The target is a Ner family transcriptional regulator from Hyphomicrobiales. The site on it combines the N-terminal stretch of the chain with nearby helices and loops, and the binder is a nanobody.

Target sequence: MARKRWDRFTIKAEVHRRKSTLTKIATDAKLDPSACRSALIRRHFAGEKALAAFLGLEPADLWPDRYETPSSGTQDSACRTGATSQNVHGRPDMGAAA

Starting nanobody: QVQLQESGGGLVQAGGSLRLSCAASGNTFNIKVMGWYRQAPGKEREFVASISIYGYATYADSVKGRFTISRDNAKNTVYLQMNSLKPEDTAVYYCAVIRLLSPGSGEYNQYWGQGTQVTVSS

Computed backbone of the complex, before any changes:
């Protein structure tokens, strides 16, 4: 069984198989029409969240390098520079690198 | 490594209902997405519905409001309740599963069932 890797091509292929588009996913989530396309190229938390939800996955499943979790202990709210909530940690281009 | 066992297909009159089931066995760790696709003769396989491990469901526009997807995580089983069936719903229905591989790898496998026939007569 061949392993597959989530990248811009496999993500687009799955969106196509579901008869949708990156633009439709973004607008259905009330985002700028380019948000999901931007998420394929660079960090864009809102677009990442919308695209992952459409596929039934989490953003970290699609882009593990963008959501690396620190190995030390539990972070509150699941590590936004790796995870939840505050727009400072996980949204800027690699903000805190975590 | 993942085996999918589908059941519940058959012949039904238009307006009727069927419930499909698909149980996953084998290496079921990290099954994140379970879903259904269908293929009518001479047509491309098309998406019907999917459901995440957290219960978030997505439906094709053509079945929205008539079909309901659900899953039982303890049994690794996905269900498709099909109500108000139409002749256009006639197809082979395939169970599909996305399993994530190693943590942090970004790798996955996609598994397909053998398909179960649904025939809706007018």
């Amino acid at each position: 069984m061949a392993r597959k890797r989530w990248d811009r091509f496999t993500i687009k292929a799955e969106v196509h198989r579901r008869k949708s588009t990156l633009t439709k996913i973004a607008t259905d989530a009330k985002l700028d029409p380019s948000a999901c396309r931007s998420a394929l190229i660079r960090r864009h938390f809102a677009g990442e969240k919308a695209l992952a939800a459409f596929l039934g996955l989490e953003p970290a499943d699609l882009w593990p390098d963008r959501y690396e979790t620190p190995s030390s202990g539990t972070q509150d709210s699941a590590c936004r520079t790796g995870a939840t909530s505050q727009n400072v940690h996980g949204r800027p281009d690699m903000g805190a690198a975590a | 490594q993942v085996q999918l066992q589908e059941s519940g297909g058959g012949l039904v009159q238009a307006g009727g209902s069927l419930r499909l089931s698909c149980a996953a066995s084998g290496n079921t760790f990290n099954i994140k997405v379970m879903g259904w696709y269908r293929q009518a003769p001479g047509k491309e396989r098309e998406f019907v519905a999917s459901i995440s491990i957290y219960g978030y469901a997505t439906y094709a526009d053509s079945v929205k409001g008539r079909f309901t997807i659900s899953r039982d995580n303890a049994k690794n089983t996905v269900y498709l309740q099909m109500n108000s069936l139409k002749p256009e719903d006639t197809a082979v229905y395939y169970c599909a599963v996305i399993r994530l591989l190693s943590p942090g790898s970004g790798e996955y496998n996609q598994y397909w069932g053998q398909g179960t026939q649904v025939t809706v007569s007018s």

Residues are numbered sequentially along each chain, not by an antibody scheme. All structures and binding effects described here come from computation, and none has been measured in a laboratory.

In the starting model, the nanobody's CDR3 runs along target residues M1 to W6, with backbone hydrogen bonds to K4 and W6. CDR1 and CDR2 meet the target between A53 and D61, while the framework faces its E14, R17, R18 and K19. Each trial makes substitutions in the parent sequence, the best nanobody so far, and is compared with it.

What does G106Q/Y108F do in CDR3? The pair comes out level in the prediction, and the parent sequence stays. Glycine 106 offers only a backbone hydrogen bond to target W6. Glutamine keeps it, lies against target R5, W6 and P64, and adds hydrogen bonds to R5 and the backbone of W6 and L62. F108 retains the tyrosine's contacts with target K4, R5 and W6, while binder E107 loses touch with R5. Extra contacts need not add up to a gain.

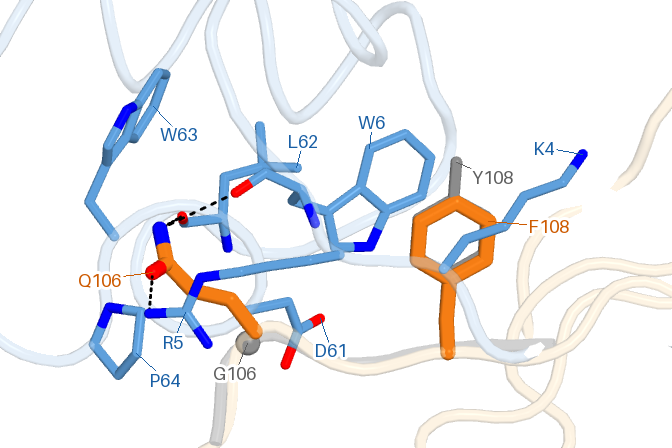
G106Q/Y108F near target K4, R5, W6, L62 and P64, with old side chains in gray, new ones in orange and target residues in blue. Here and below, any dashes link polar atoms that lie close in one sampled model; the description keeps to bonds found in a majority of the models.

How does Y56I/Q110Y fare? It is predicted to bind more tightly and becomes the parent sequence. In CDR2, Y56 rests against target A53, whereas isoleucine finds no lasting partner. In CDR3, Q110 hydrogen-bonds to target R17; tyrosine instead lies against E14 and R17 and hydrogen-bonds to E14. A ring tipped with a hydroxyl plausibly suits these long, charged side chains, although this trial cannot divide the credit between the substitutions.

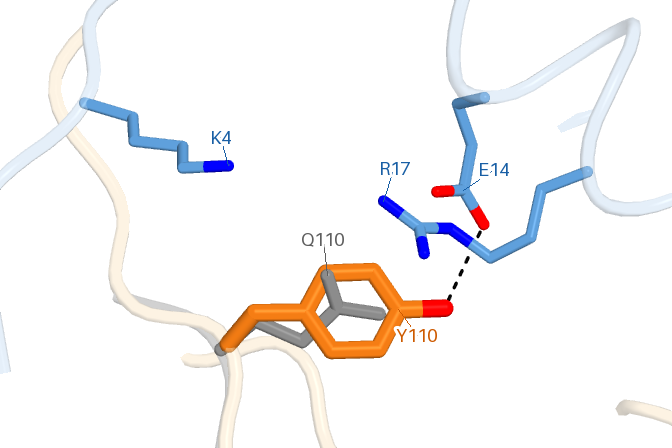
Q110Y with target K4, E14 and R17.

What follows from V33N/Y108I? The variant falls far behind in the prediction and is dropped. In the parent sequence, V33 of CDR1 touches target G56 and L57, and Y108 lies along target K4, R5 and W6. The variant cannot be placed reliably, so its contacts are unknown. Putting a polar amide beside leucine or removing the aromatic ring could each be costly.

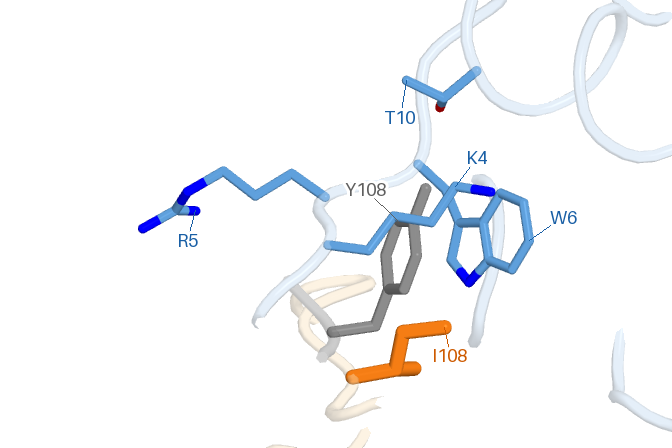
Y108I with target K4, R5, W6 and T10.

What happens with N109Y alone? This CDR3 substitution comes out ahead in the prediction and is carried forward. Asparagine only grazes target M1, A2 and R3, while tyrosine settles against them. Its broad ring probably gives the target's N-terminus a better surface to rest on, outweighing the loss of a backbone hydrogen bond from binder S105 to target R5.

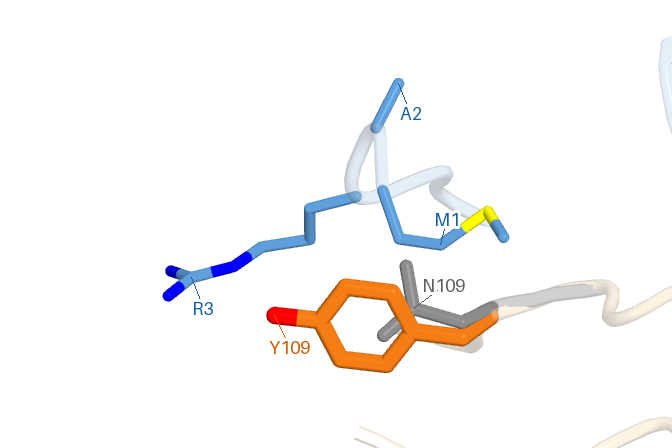
N109Y with target M1, A2 and R3.

How about S105D, also in CDR3? Predicted binding is weaker, so serine stays. Both residues merely brush target R5 and P64, and the aspartate forms no salt bridge despite the nearby arginine. The contacts do not explain the loss.

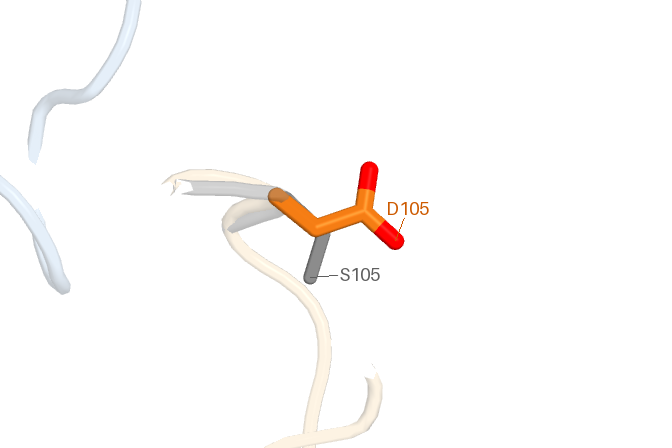
S105D, with no target residue close enough to be drawn.

What is the effect of K32R in CDR1? The prediction is essentially unchanged, and lysine is kept. Either side chain leans on target L57 and forms a salt bridge with D61. Elsewhere, binder G104 gains a backbone hydrogen bond to D61, and binder T58 loses contact with target F54. Both long, positive residues seem able to do this job.

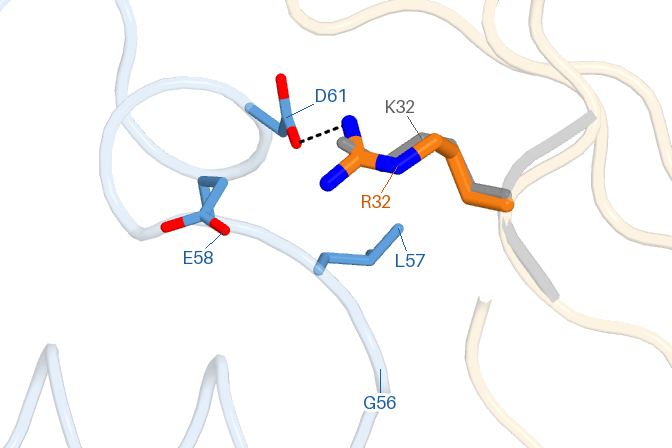
K32R with target G56, L57, E58 and D61.

Where does Y109W leave the design? It is predicted to bind more weakly and is set aside. Tyrosine covers target M1, A2 and R3, but tryptophan holds only R3. The larger ring system apparently fits this stretch less well, so being aromatic is not enough.

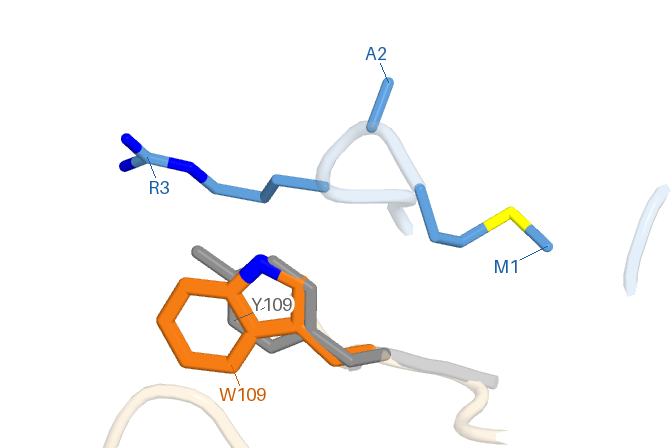
Y109W with target M1, A2 and R3.

What does G106N change? It neither gains nor loses appreciably in the prediction, and glycine remains. Asparagine preserves the backbone pairing with target W6, adds a hydrogen bond to that residue's backbone, and touches R5 and P64. Together with the earlier glutamine, this suggests that the position has room for an amide but gains little from one.

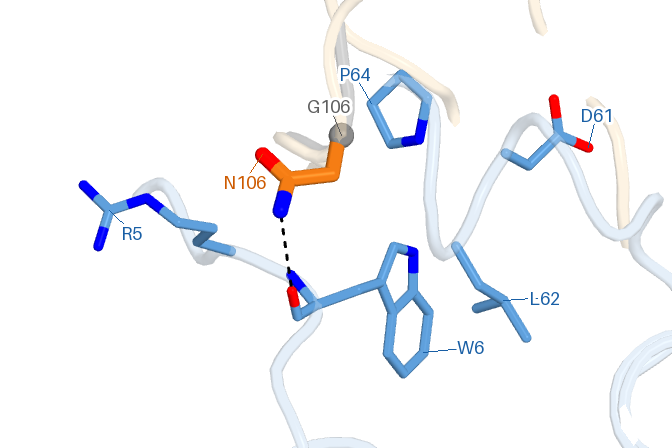
G106N with target R5, W6, D61, L62 and P64.

What comes of Y110G? Glycine comes out behind in the prediction, so tyrosine is retained. The hydrogen bond to target E14 and the packing against E14 and R17 disappear, leaving a faint contact with M1. This single substitution shows that Y110 matters in the model, probably through its hold on the helix, though glycine may also loosen the loop.

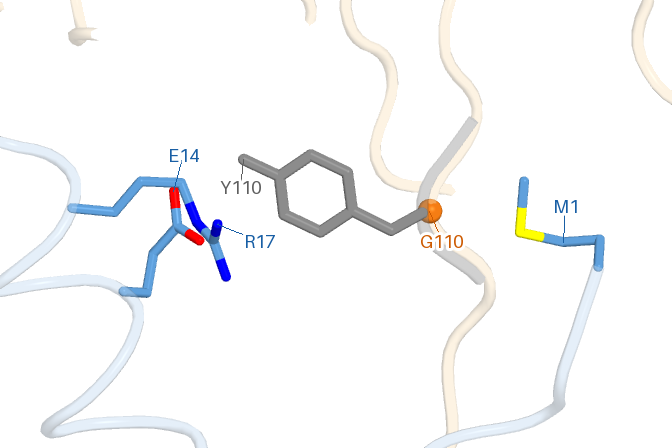
Y110G with target M1, E14 and R17.

And Y109A? Weaker binding is predicted, and the parent sequence stands. Where tyrosine spans target M1 to R3, alanine scarcely reaches M1. Binder E107 also loses its packing and salt bridge with target R5. The tyrosine may therefore help arrange neighbouring contacts as well as supplying its own.

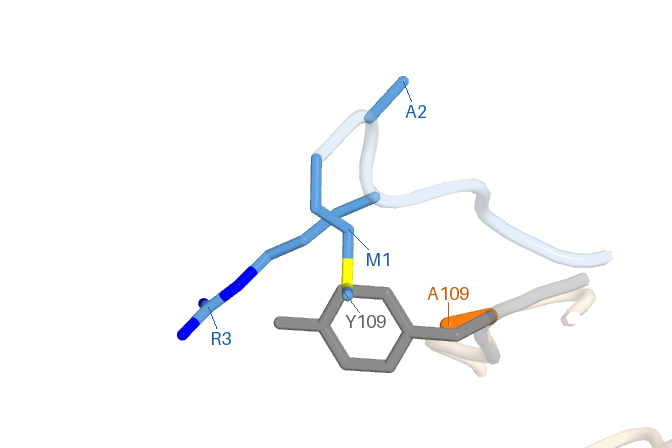
Y109A with target M1, A2 and R3.

How does the combination G106D/Y108I/Y109N perform? It comes out far behind in the prediction and is discarded. The parent residues pair with the target's backbone at K4 and W6 and cover M1 through W6, but the variant yields no dependable model of the complex. Y109N undoes an earlier gain, and Y108I appears in a second large loss. That casts suspicion on isoleucine here without isolating its effect.

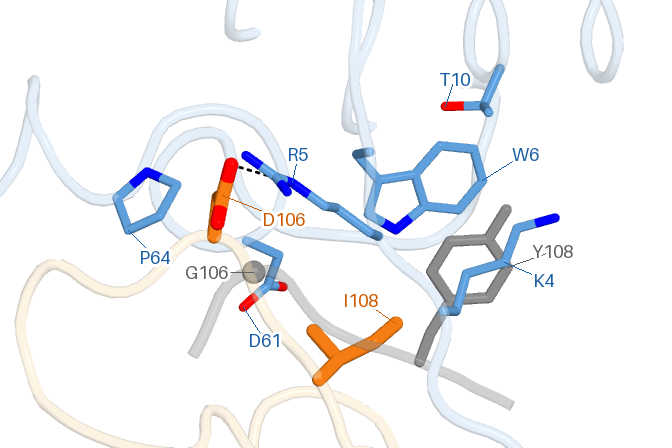
G106D and Y108I with target K4, R5, W6, T10, D61 and P64.

What about Y109P? The nanobody is predicted to bind far more weakly, and tyrosine stays. The ring that covers target M1, A2 and R3 is gone, and the binding arrangement becomes uncertain. Alanine also removes that ring at a smaller cost, so proline probably does further harm by constraining the backbone beside Y108, which pairs with target K4.

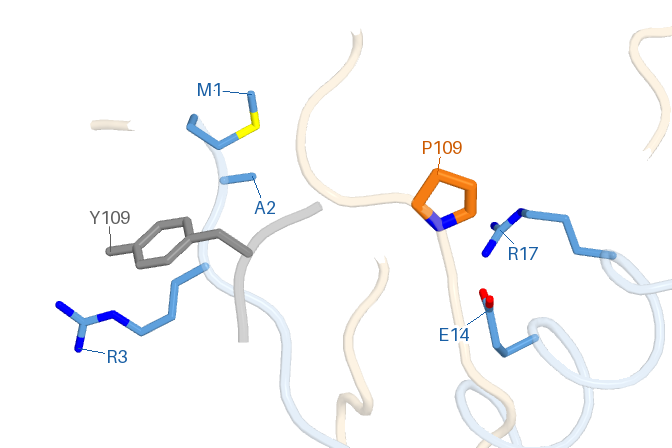
Y109P laid onto the parent sequence's pose, with target M1, A2, R3, E14 and R17.

What results from F29S/S102R/G104Y? The trio comes out ahead in the prediction and forms the new parent sequence. Neither position 29 in CDR1 nor 102 in CDR3 holds a persistent target contact, before or after. G104 only skims target A60 and P64, whereas tyrosine lies against E58, A60 and D61 and makes a backbone hydrogen bond to D61. Binder V33 loses contact with target L57, as does binder T58 with target F54. The newly covered surface makes Y104 the likeliest contributor, but it is not tested alone.

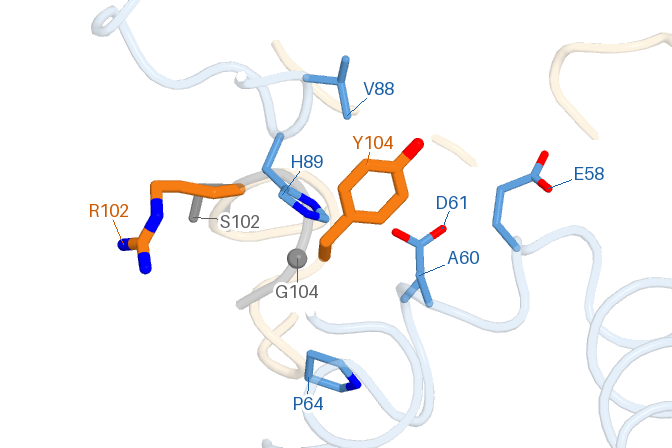
G104Y and S102R with target E58, A60, D61, P64, V88 and H89.

How does CDR3 respond to I98L/Y108F/Y110M? Predicted binding is much weaker, and none of these is kept. L98 extends isoleucine's contact with target W6 to K4 and L57. F108 keeps the backbone pairing and its contacts with target K4 and W6, but trades R5 for L57 and D61. M110 gives up the tyrosine's hold on target E14 and R17 for a backbone hydrogen bond with A2. Binder V33 and T58 regain their lost contacts, while Y104 loses its hydrogen bond to target D61. Leaving the helix may be part of the cost, but the substitutions cannot be judged separately.

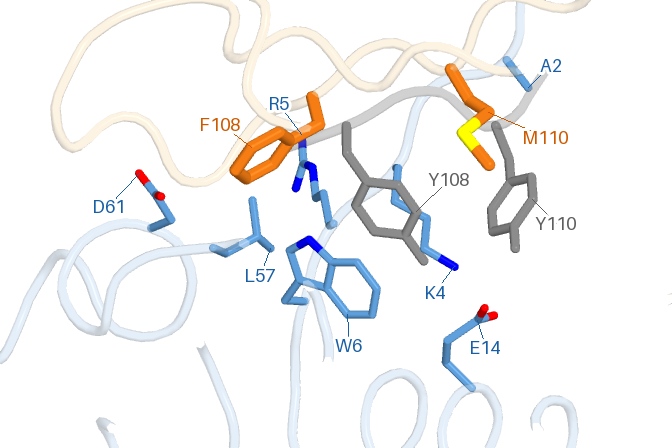
Y108F and Y110M with target A2, K4, R5, W6, E14, L57 and D61.

What happens when Y54F/Y110F removes two hydroxyls? The variant comes out behind in the prediction, so both tyrosines stay. In the parent sequence, Y54 of CDR2 hydrogen-bonds to target E58, which phenylalanine can only touch. F110 keeps target R17 but loses both the hydrogen bond and the packing with E14. The nanobody shifts, with V33 regaining target L57 and Y104 losing its bond to target D61. Hydroxyls facing glutamates appear useful, though either substitution could account for the loss.

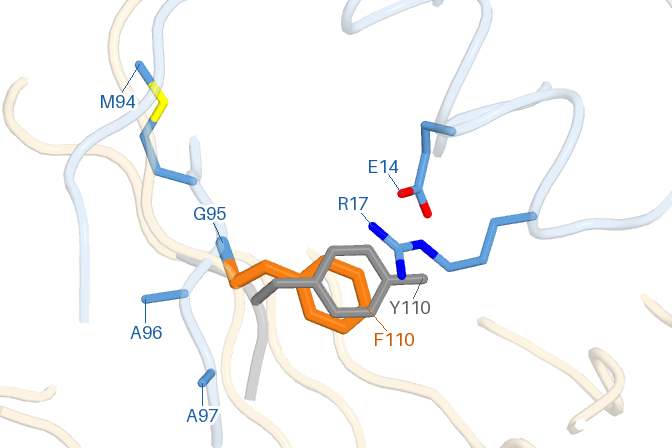
Y110F with target E14, R17 and M94 to A97.

How does S52K/Y109H turn out? It trails far behind in the prediction and is not adopted. In the parent sequence, the small S52 of CDR2 sits against target G56, and Y109 covers target M1 to R3, here with a hydrogen bond to R3 too. No trustworthy arrangement emerges for the variant. Lysine may crowd the target's loop, histidine may cover the N-terminus poorly, or both.

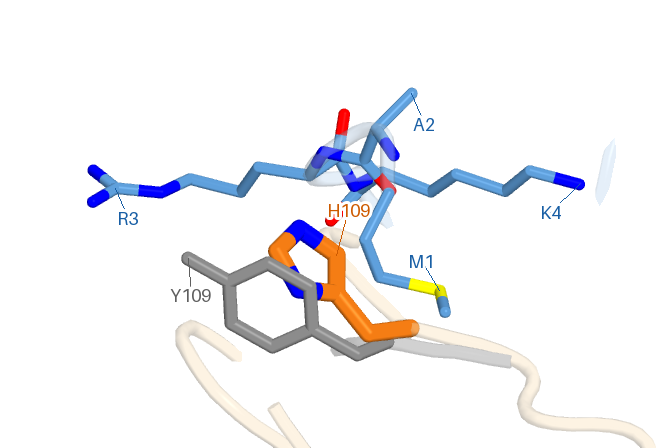
Y109H laid onto the parent sequence's pose, with target M1, A2, R3 and K4.

What does E107V/Y110V do in CDR3? It is predicted to bind more weakly, leaving the parent sequence in place. V107 still touches target R3 and R5 but cannot form the glutamate's salt bridge with R5. V110 loses the hydrogen bond to target E14 and makes only glancing contact with M1, K4, E14 and R17. Binder L101 lets go of target R3, while binder V33 and W112 pick up target L57 and R17, respectively. These nonpolar gains apparently fail to offset the losses.

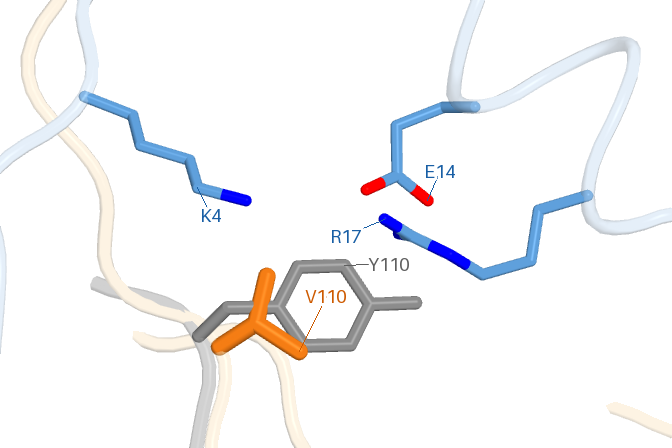
Y110V with target K4, E14 and R17.

The best design overall carries F29S/Y56I/S102R/G104Y/N109Y/Q110Y. It is predicted to bind far more tightly than the starting nanobody, and its interface is modelled with confidence.

Final nanobody: QVQLQESGGGLVQAGGSLRLSCAASGNTSNIKVMGWYRQAPGKEREFVASISIYGIATYADSVKGRFTISRDNAKNTVYLQMNSLKPEDTAVYYCAVIRLLRPYSGEYYYYWGQGTQVTVSS

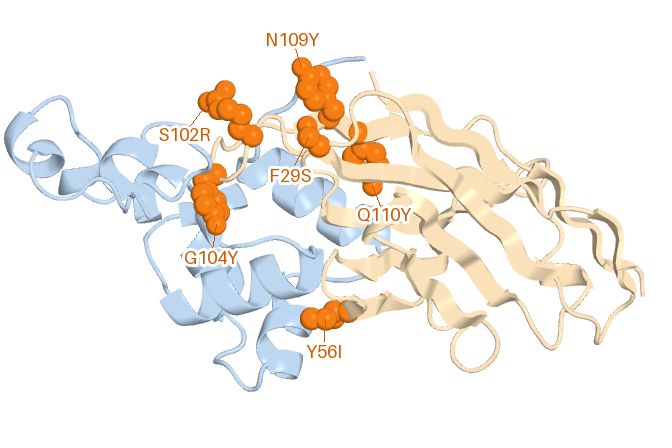
The whole final complex, with the target in pale blue, the binder in pale orange and side chains that differ from the start as orange spheres.

For this target, the predictions favor a CDR3 that pairs with the backbone of target K4 and W6 through binder positions 108 and 106, and that presents tyrosines to the surrounding surface. The evidence is firmest for Y109, which covers target M1 to R3 and outperforms asparagine, alanine, tryptophan and proline. Y110 lies against target E14 and R17 and offers a hydroxyl to E14, and every variant replacing it falls behind. Y104, against target E58 to D61, and an aromatic ring at 108 also look favorable, though both are tested only alongside other substitutions.

Around this core, the favored design has lysine at 32 for target D61, with arginine doing about as well, glutamate at 107 for target R5, and tyrosine at 54 for target E58. Compact V33 and S52 sit against target G56, and framework Y37 and F47 meet target R17 and R18. Amides at 106 bring no clear predicted benefit. The predictions argue against aspartate at 105, shortening or enlarging Y109, stripping away Y110, and above all proline at 109. Y108I, V33N and S52K deserve caution, since each appears only in combinations that fall far behind.